# A nanobody on an NTF2-like protein: reading an interface through its substitutions

## The surface under the binder

The binder covers a curved patch of the target where the strands of a sheet meet neighboring helices. The patch is mixed: greasy and aromatic side chains sit beside acidic and basic ones. The target is a nuclear transport factor 2 family protein from Cyclobacteriaceae, and the binder is a nanobody, a single antibody domain that makes contact mainly through three loops, CDR1, CDR2 and CDR3.

Target sequence: MNQTQKQIASDFSLGNFAEVFEYMADNIRWEIIGEQTLEGKEMVKTHCQNIATYFQSVSTDFKIHQTIEENGKVAIIGLGEFIREGKTVSKISACDVYQFDSENKISSISSYCIEVFKTKNP

Starting nanobody sequence: QVQLQESGGGLVQAGGSLRLSCAASGNISDHIAMGWYRQAPGKEREFVAGIVLTGTKYADSVKGRFTISRDNAKNTVYLQMNSLKPEDTAVYYCAALDLLRRAFYWGQGTQVTVSS

A model of the two together, with the target as the first chain:
């Protein structure tokens, strides 16, 4: 039942959203820096469910390279790859920063995503 | 940022056909998935069809009647809707998902009305 902050954060960053929904604060905020901000548990949950619609057959790969935790904060650092016909066509270097509240629920997520490789349309 | 513009909605009699188009612009890349959702009055927005590298997906209620396709050169997706039923009446929204950034974008919607 009670998961570690590190495991909760890792599950979210890996796209295992169902494992995380019960650990979201009602007033959770997810800021995808430079793209969009989502406010509230229902909005974040709906967004995650929309993402999951596409993930089942997607050729992507996200690998966590480093995890840093300190006093209710977790940073997940990794590399995501989009793969097409056996070849990587884009890479995103990502850092997801999580703040947990006193009830062990995520109160905020800040996602920093930098595209580090992209092929042009073939 | 991705911008989406739908077109092709309208009024059609049951049994008829309609083709929706959605042009995408902005920062488009190969990891952008595209699809269609719909929202009938008083109901939650629901998934209709999506297109991703490994193929297409359809809601059970539209399988065999609707076909999604994509023209990558024009960054445009199409929804061919055949054998339309009154229960297909809804506002249809184009959607785009940046799979790596997990950012999800919506169009403004286009009305489809199917009369009996």
């Amino acid at each position: 039942m009670n998961q570690t902050q590190k495991q909760i954060a890792s599950d979210f960053s890996l796209g295992n959203f169902a494992e995380v929904f019960e650990y979201m604060a009602d007033n959770i905020r997810w800021e995808i820096i430079g793209e969009q901000t989502l406010e509230g548990k229902e909005m974040v949950k709906t967004h995650c469910q929309n993402i999951a619609t596409y993930f089942q057959s997607v050729s992507t790969d996200f690998k966590i390279h480093q995890t840093i935790e300190e006093n209710g904060k977790v940073a997940i650092i990794g590399l995501g790859e989009f793969i097409r016909e056996g070849k990587t066509v884009s890479k995103i270097s990502a850092c997801d920063v999580y703040q947990f509240d006193s009830e062990n629920k995520i109160s905020s997520i800040s996602s920093y995503c930098i595209e580090v490789f992209k092929t042009k349309n073939p | 940022q991705v911008q989406l513009q739908e077109s092709g909605g309208g009024l059609v009699q049951a049994g008829g056909s309609l083709r929706l188009s959605c042009a995408a612009s902005g920062n488009i890349s190969d990891h952008i998935a595209m699809g269609w959702y719909r929202q009938a009055p008083g109901k939650e927005r629901e998934f209709v069809a999506g297109i991703v590298l490994t193929g297409t997906k359809y809601a059970d209620s539209v399988k065999g009647r609707f076909t999604i396709s994509r023209d990558n050169a024009k960054n445009t997706v199409y929804l061919q809707m055949n054998s339309l039923k009154p229960e297909d009446t809804a506002v249809y929204y184009c959607a785009a998902l940046d799979l790596l950034r997990r950012a999800f974008y919506w169009g403004q919607g286009t009305q489809v009305t199917v009369s009996s």

Residues are numbered sequentially along each chain. On the target, W30, I32, F82, I92 and C113 lay on strands, with E35, R84, D96, E115 and K118 supplying charge; H47, N50, I51 and Y54 lined a helix. At the start, the binder's CDR3 did most of the work. Its L100 rested on target F82 and I92, R101 formed a salt bridge with E35, and R102 formed one with D96. In CDR1, D30 paired with target R84.

Structures and binding changes alike were computed by a model that judges predicted interfaces; nothing here was measured.

## The tip of CDR2

The first variant carried a single substitution, T54Y, at the tip of CDR2. It was predicted to bind more weakly, so the starting sequence remained the working design. The binder's T54 had made no lasting contact with the target. Its replacement, a tyrosine, lay against target R84, while the salt bridge between binder D30 and that same R84 disappeared. The likely inference is that a bulky ring beside R84 came at the expense of a charge pair.

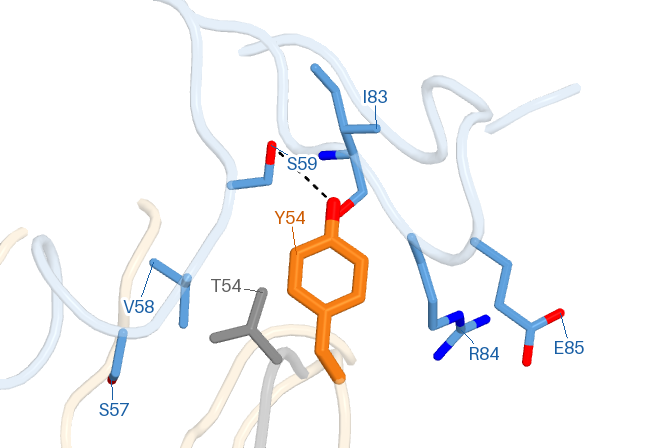
T54Y with target residues S57, V58, S59, I83, R84 and E85; the old side chain is gray, the new one orange and the target blue. Each close-up shows one of several predicted models, with close polar atoms joined by dashes; the discussion ignores those that don't recur across predictions.

## Along CDR3

The next variant combined L100V, F104L and Y105R, all in CDR3. Its predicted binding was about the same as the working design's, and it was not carried forward. V100 kept only I92 of the five target residues L100 had touched. L104 kept its backbone hydrogen bond to target Q36 and its packing against H47, but lost N50 and Y54. R105 exchanged a hydrogen bond to E35 for a salt bridge. Perhaps the added charge pair offset the lost packing, though the three changes cannot be separated.

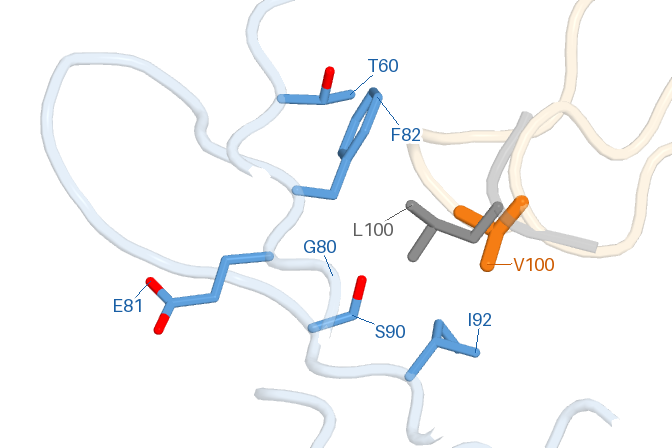
L100V with target residues T60, G80, E81, F82, S90 and I92.

L97W, L99Y and Y105K were then tried together on the same working design. This variant was predicted to bind much more weakly and was set aside. In the working design, L97 sat against target I51 and Y54, L99 against F55, V58 and F82, and Y105 hydrogen-bonded to E35. The model could not place the new loop reliably, so there were no replacement contacts to read. One inference is that tryptophan was too large for the space L97 had filled.

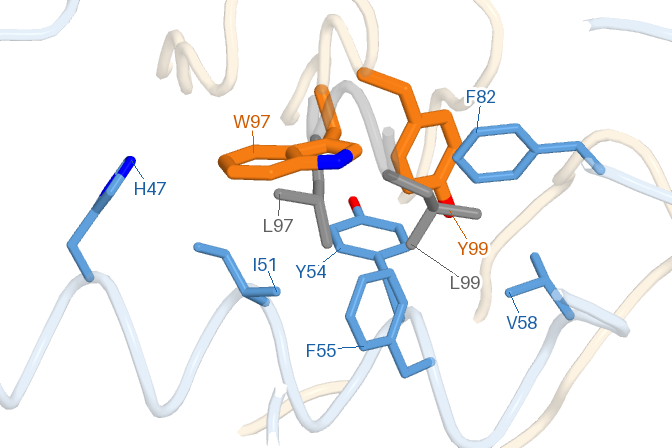
L99Y and L97W with target residues H47, I51, Y54, F55, V58 and F82.

Another variant placed three tyrosines in the loop: L100Y, A103Y and F104Y. Much weaker binding was predicted, and the working design stood. L100 had covered target G80, E81, F82, S90 and I92; A103 had rested on E35; F104 had packed against H47, N50 and Y54. Again no trustworthy placement emerged. The added bulk, especially at the small A103, may have been more than the loop could absorb, but no single tyrosine can be blamed.

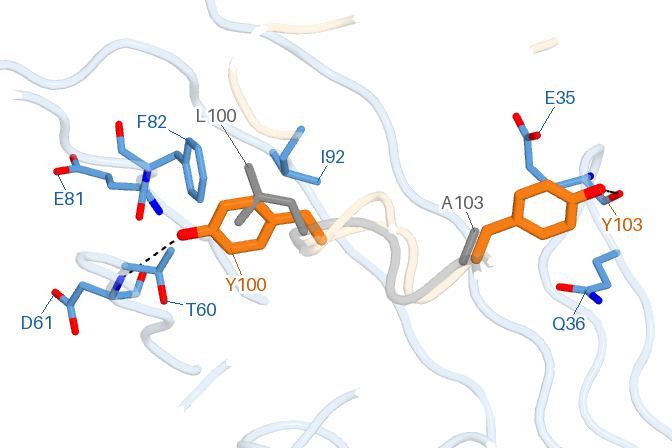
L100Y and A103Y with target residues E35, Q36, T60, D61, E81, F82 and I92.

## CDR1 and CDR3 together

G35K, at the end of CDR1, was joined by A103M and F104L in CDR3. The variant was predicted to bind far more weakly and was not kept. G35 had only grazed target Y54, A103 had met E35, and F104 had packed against the helix. The model gave no dependable position for any of the three replacements. A plausible inference is crowding, since lysine and methionine are both much larger than the residues they replaced.

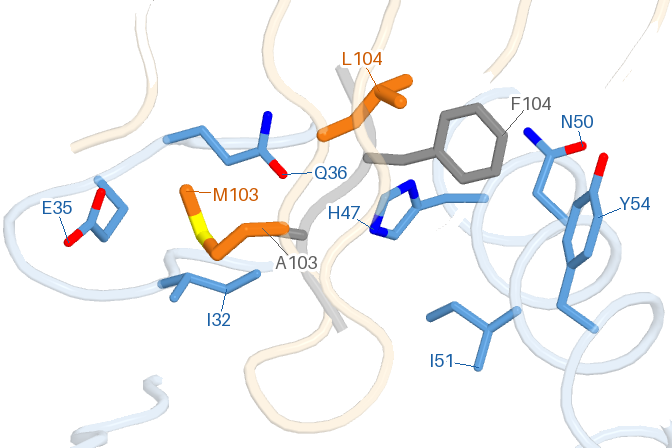
A103M and F104L with target residues I32, E35, Q36, H47, N50, I51 and Y54.

The same glycine was changed differently in G35I, combined with L97F and L100S. Here too the predicted binding was much weaker, and the working design was unchanged. L97 had packed against target I51 and Y54, and L100 had covered a broad greasy patch around F82 and I92. The new interface was not resolved with any confidence. Serine is small and polar, so it would be expected to cover that patch poorly, but the other two substitutions may have contributed as much.

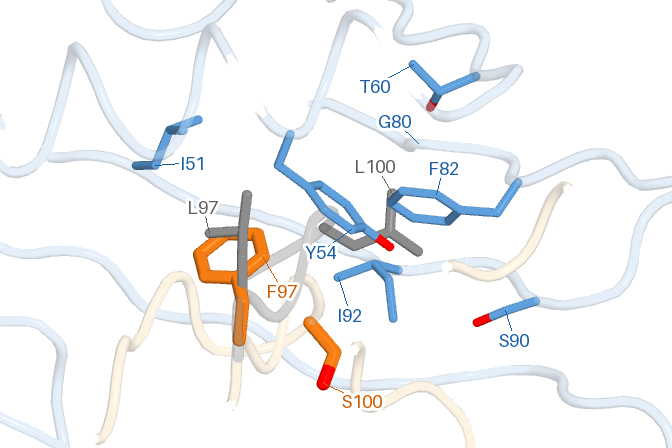
L100S and L97F with target residues I51, Y54, T60, G80, F82, S90 and I92.

One substitution in each loop came next: H31Y in CDR1, L53D in CDR2 and L97I in CDR3. The variant was predicted to bind more tightly, and all three changes entered the working design. H31 had packed against target F82 and hydrogen-bonded to S90; Y31 showed no lasting contact. D53 gave up F82 but formed a salt bridge with R84. I97 kept Y54 and lost I51. Contacts were lost as well as gained, so they do not clearly explain the improvement, and it cannot be assigned to one residue.

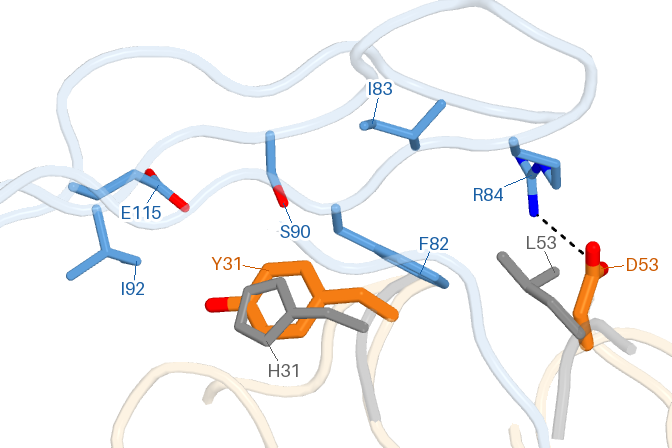
H31Y and L53D with target residues F82, I83, R84, S90, I92 and E115.

Two of those positions changed again in Y31F and D53V, alongside A103N. Predicted binding fell sharply, and the working design kept Y31, D53 and A103. F31 gained packing against target V58 and V89, while V53 lost the salt bridge with R84 and touched S57 instead. N103 added hydrogen bonds to E35 and Q36. Meanwhile, the binder's L100 lost G80 and R101 lost C113. The larger, polar N103 may have disturbed its neighbors, though the variant does not isolate it.

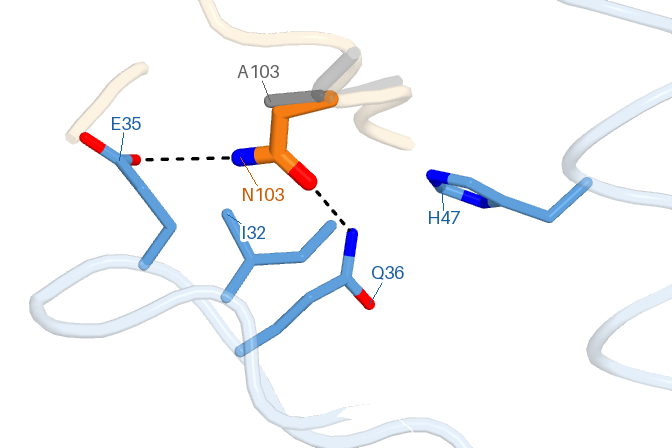
A103N with target residues I32, E35, Q36 and H47.

## The helix-facing end of CDR3

F104I was tested alone, near the end of CDR3. It was predicted to bind much more tightly, and I104 joined the working design. Both residues made a backbone hydrogen bond to target Q36 and packed against N50 and I51; isoleucine also reached H47. Elsewhere, binder Y37 exchanged a hydrogen bond to target Y54 for packing against N50. These shifts are small beside the predicted gain. The smaller, non-aromatic side chain may simply have fitted better, but the contacts do not prove it.

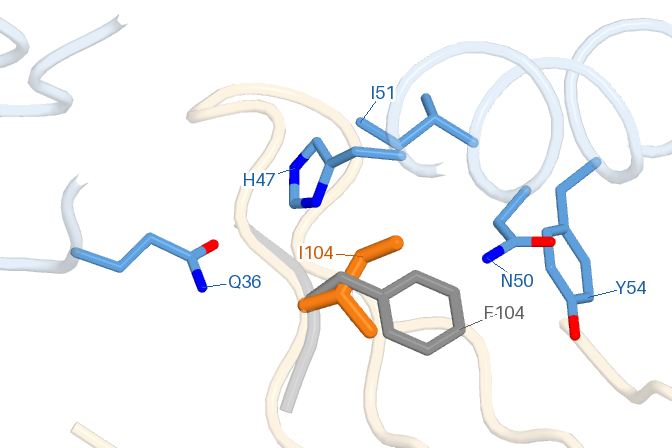
F104I with target residues Q36, H47, N50, I51 and Y54.

## The arginines and their neighbors

M34L in CDR1 was combined with L100F and R102L in CDR3. Weaker binding was predicted, and none of the three was adopted. Position 34 grazed target Y54 before and after. F100 kept L100's contacts and added E81. L102 retained the backbone hydrogen bond to H47 and gained F17 and I51, but it lost R102's salt bridge with D96. The lost charge pair is a reasonable suspect, because leucine cannot replace it.

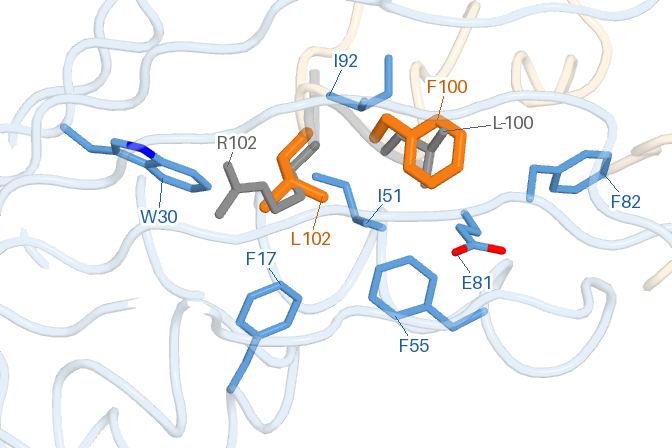
R102L and L100F with target residues F17, W30, I51, F55, E81, F82 and I92.

A103H stood alone, midway along the stretch facing E35. It was predicted to bind more weakly, so A103 stayed. The alanine had made only light contact with its surroundings, whereas H103 packed against target E35 and Q36 and hydrogen-bonded to Q36. At the same time, binder R101 lost its packing against E35, and D53 lost its packing against R84. The inference is that the larger ring gained contacts of its own while disturbing more useful neighbors.

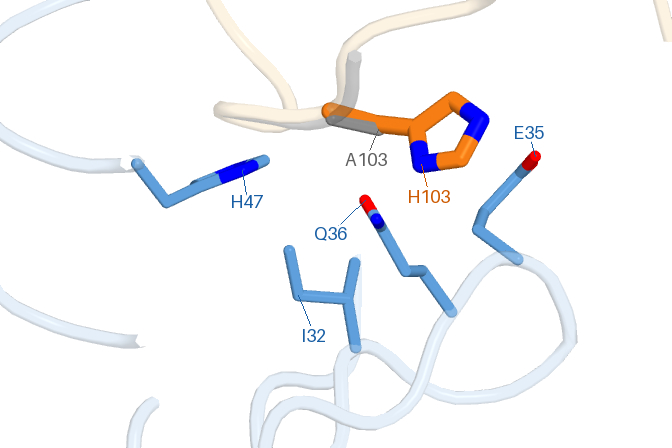
A103H with target residues I32, E35, Q36 and H47.

D30H, I51T and R101P touched all three loops. The result was predicted to bind more weakly, and the working design was retained. D30 had a salt bridge with target R84; H30 packed against P122 instead. T51, like I51, made only slight contact with Y54. P101 kept some packing against E35 but lost R101's salt bridge with it and its contact with C113. Two charge pairs had vanished, which probably mattered, though their separate costs are unknown.

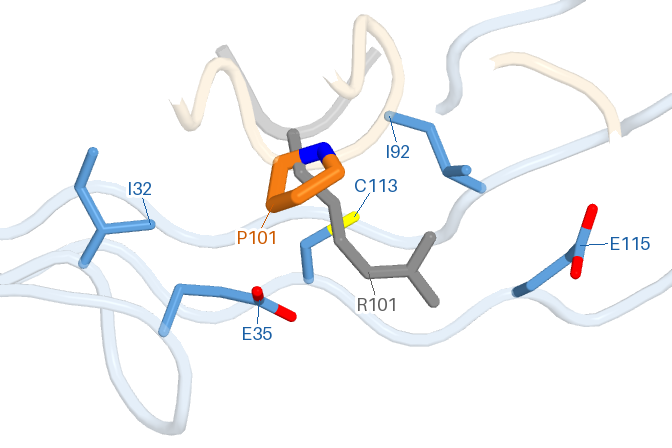
R101P with target residues I32, E35, I92, C113 and E115.

G50L and V52I in CDR2 were joined by R102H in CDR3. Much weaker binding was predicted, and the three were dropped. L50 and I52 both gained packing against target Y54. H102 kept its backbone hydrogen bond to H47 and gained F17, I51 and F55, but lost the salt bridge with D96. More packing did not mean better predicted binding; losing the arginine's charge pair may be part of the reason.

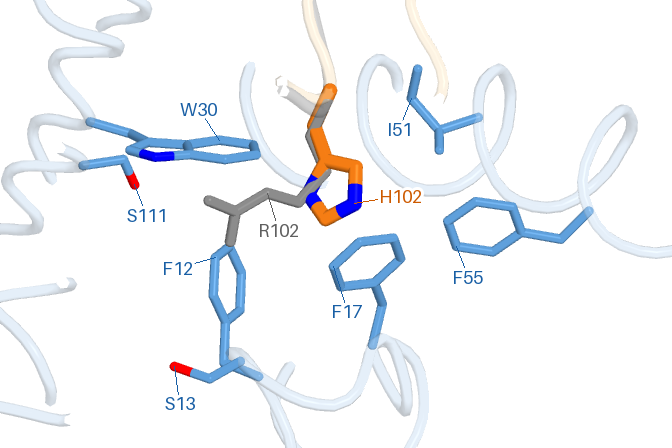
R102H with target residues F12, S13, F17, W30, I51, F55 and S111.

## The charged edge and the greasy patch

S29D in CDR1, D53L in CDR2 and L100M in CDR3 were introduced together. This variant was predicted to bind more tightly, and all three became part of the working design. D29 kept S29's packing against target K118 and added a salt bridge. L53, a return to the original residue, gave up D53's salt bridge with R84 but regained F82. M100 kept L100's contacts and added E81. The new charge pair at K118 is a sensible contributor, but the gain belongs to the set.

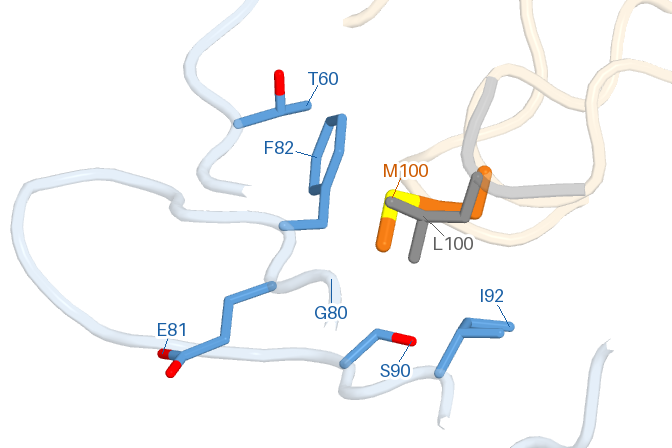
L100M with target residues T60, G80, E81, F82, S90 and I92.

A33M in CDR1, K57L in CDR2 and M100V in CDR3 followed. Predicted binding was much weaker, and the working design was left alone. M33 still packed against target Y54, as A33 had, while L57 largely lost K57's contact with T53. V100 kept F82 and I92 but lost G80 and E81. Binder residues D30 and L53 also lost F82. The shorter valine may have covered the patch less fully, but the other changes prevent a firm assignment.

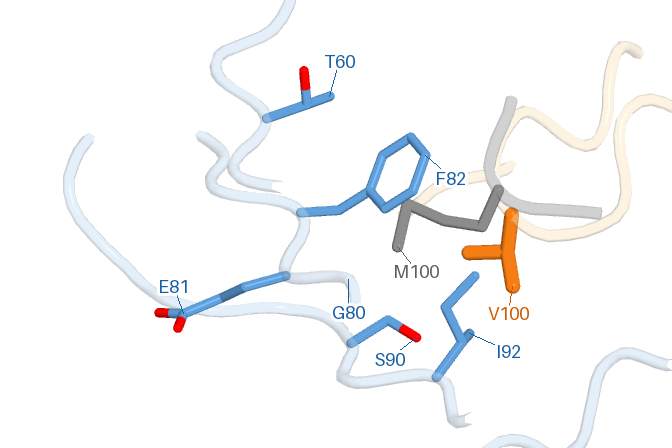
M100V with target residues T60, G80, E81, F82, S90 and I92.

## Position 105, facing E35

Y105H was made alone at the end of CDR3. Its predicted binding was about the same, and Y105 was kept. Both side chains hydrogen-bonded to target E35 and packed against it. Histidine, also a polar ring, evidently served as a near equivalent in the model.

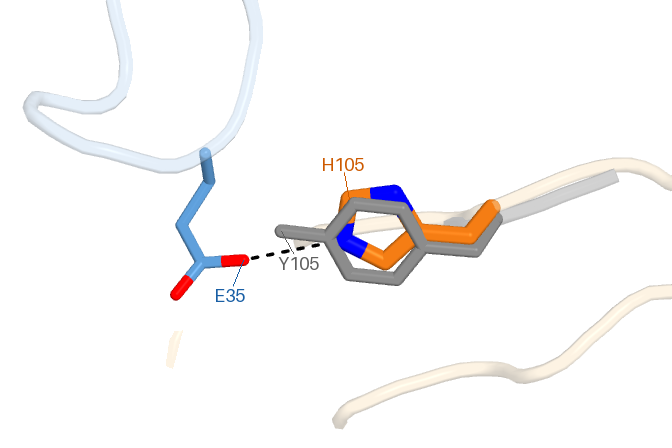
Y105H with target residue E35.

Y105T removed the ring altogether. Once more there was no clear predicted change, and the working design did not move. Unlike Y105, T105 made no lasting contact with the target. The inference is that the tyrosine's contact with E35 added little to predicted binding.

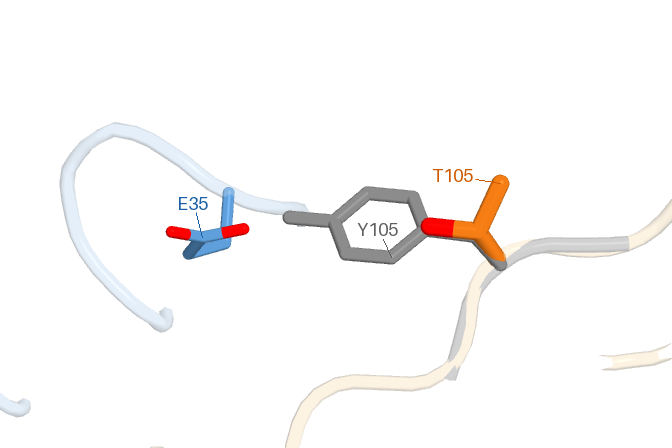
Y105T with target residue E35.

## The center of CDR3

L99F, M100R and R101M altered three adjacent residues. The variant was predicted to bind far more weakly and was rejected. F99 gained target I51, F55 and F82 but lost Y54. R100 formed a salt bridge with E115, yet lay near the like-charged K118 and lost G80 and E81. M101 lost R101's salt bridge with E35. Removing that charge pair is a likely contributor, though the trio cannot be untangled.

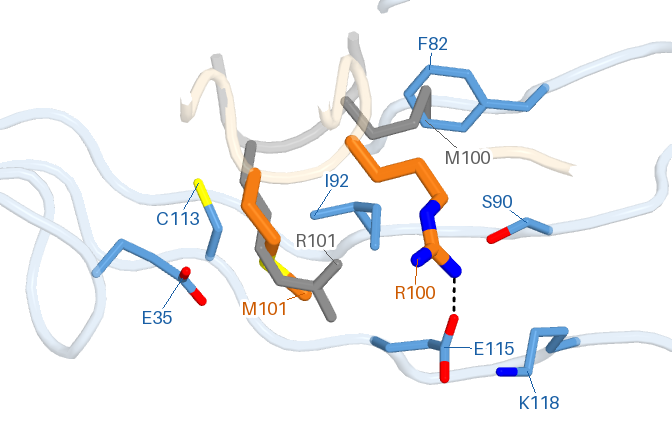
M100R and R101M with target residues E35, F82, S90, I92, C113, E115 and K118.

## The best design as a whole

The best design was therefore the one carrying D29, Y31, I97, M100 and I104, with L53 as at the start. It was predicted to bind much more tightly than the starting nanobody.

Best nanobody sequence: QVQLQESGGGLVQAGGSLRLSCAASGNIDDYIAMGWYRQAPGKEREFVAGIVLTGTKYADSVKGRFTISRDNAKNTVYLQMNSLKPEDTAVYYCAAIDLMRRAIYWGQGTQVTVSS

In its modeled interface, Y31 packed against target F82 and S90 and hydrogen-bonded to E115. D29 paired with K118, D30 with R84, R101 with E35 and R102 with D96.

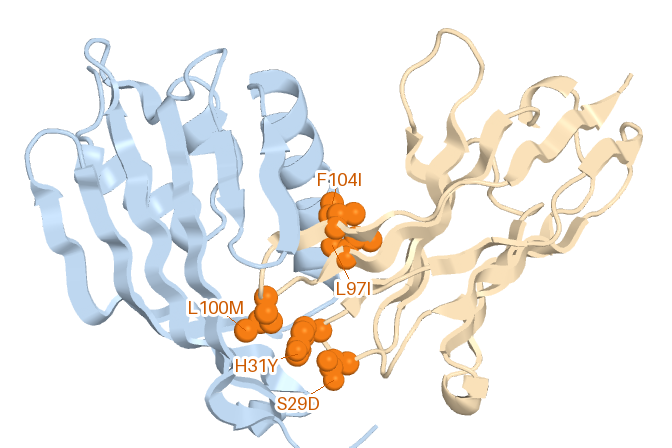
The whole complex, with the target in pale blue, the binder in pale orange and the side chains that differ from the start shown as orange spheres.

## What this target wants from a binder

The predictions favor matching charge with charge. Acidic residues at binder positions 29 and 30 suit target K118 and R84, and arginines at 101 and 102 suit E35 and D96. Every variant that removed one of the pairs made by D30, R101 or R102 was predicted to be weaker, but always alongside other changes, or in T54Y through a substitution elsewhere.

Position 100 faces the greasy patch around F82 and I92, where the predictions favor a flexible, hydrophobic side chain such as methionine. Serine, tyrosine and arginine appeared only in much weaker variants, and valine gave mixed results; none was tested alone. At 97, isoleucine appeared in an improved set, while tryptophan and phenylalanine appeared in much weaker ones.

The clearest single lesson is at 104, where isoleucine was strongly favored over phenylalanine. Position 103 seems to want the small alanine: histidine alone weakened predicted binding, and larger residues in combinations fared worse still. Position 105 is tolerant, since histidine and threonine each made no clear difference.

What to avoid, on these predictions, is bulk at 103 or at the CDR2 tip, and trading a charge pair for extra packing. A longer list of contacts did not reliably mean tighter predicted binding.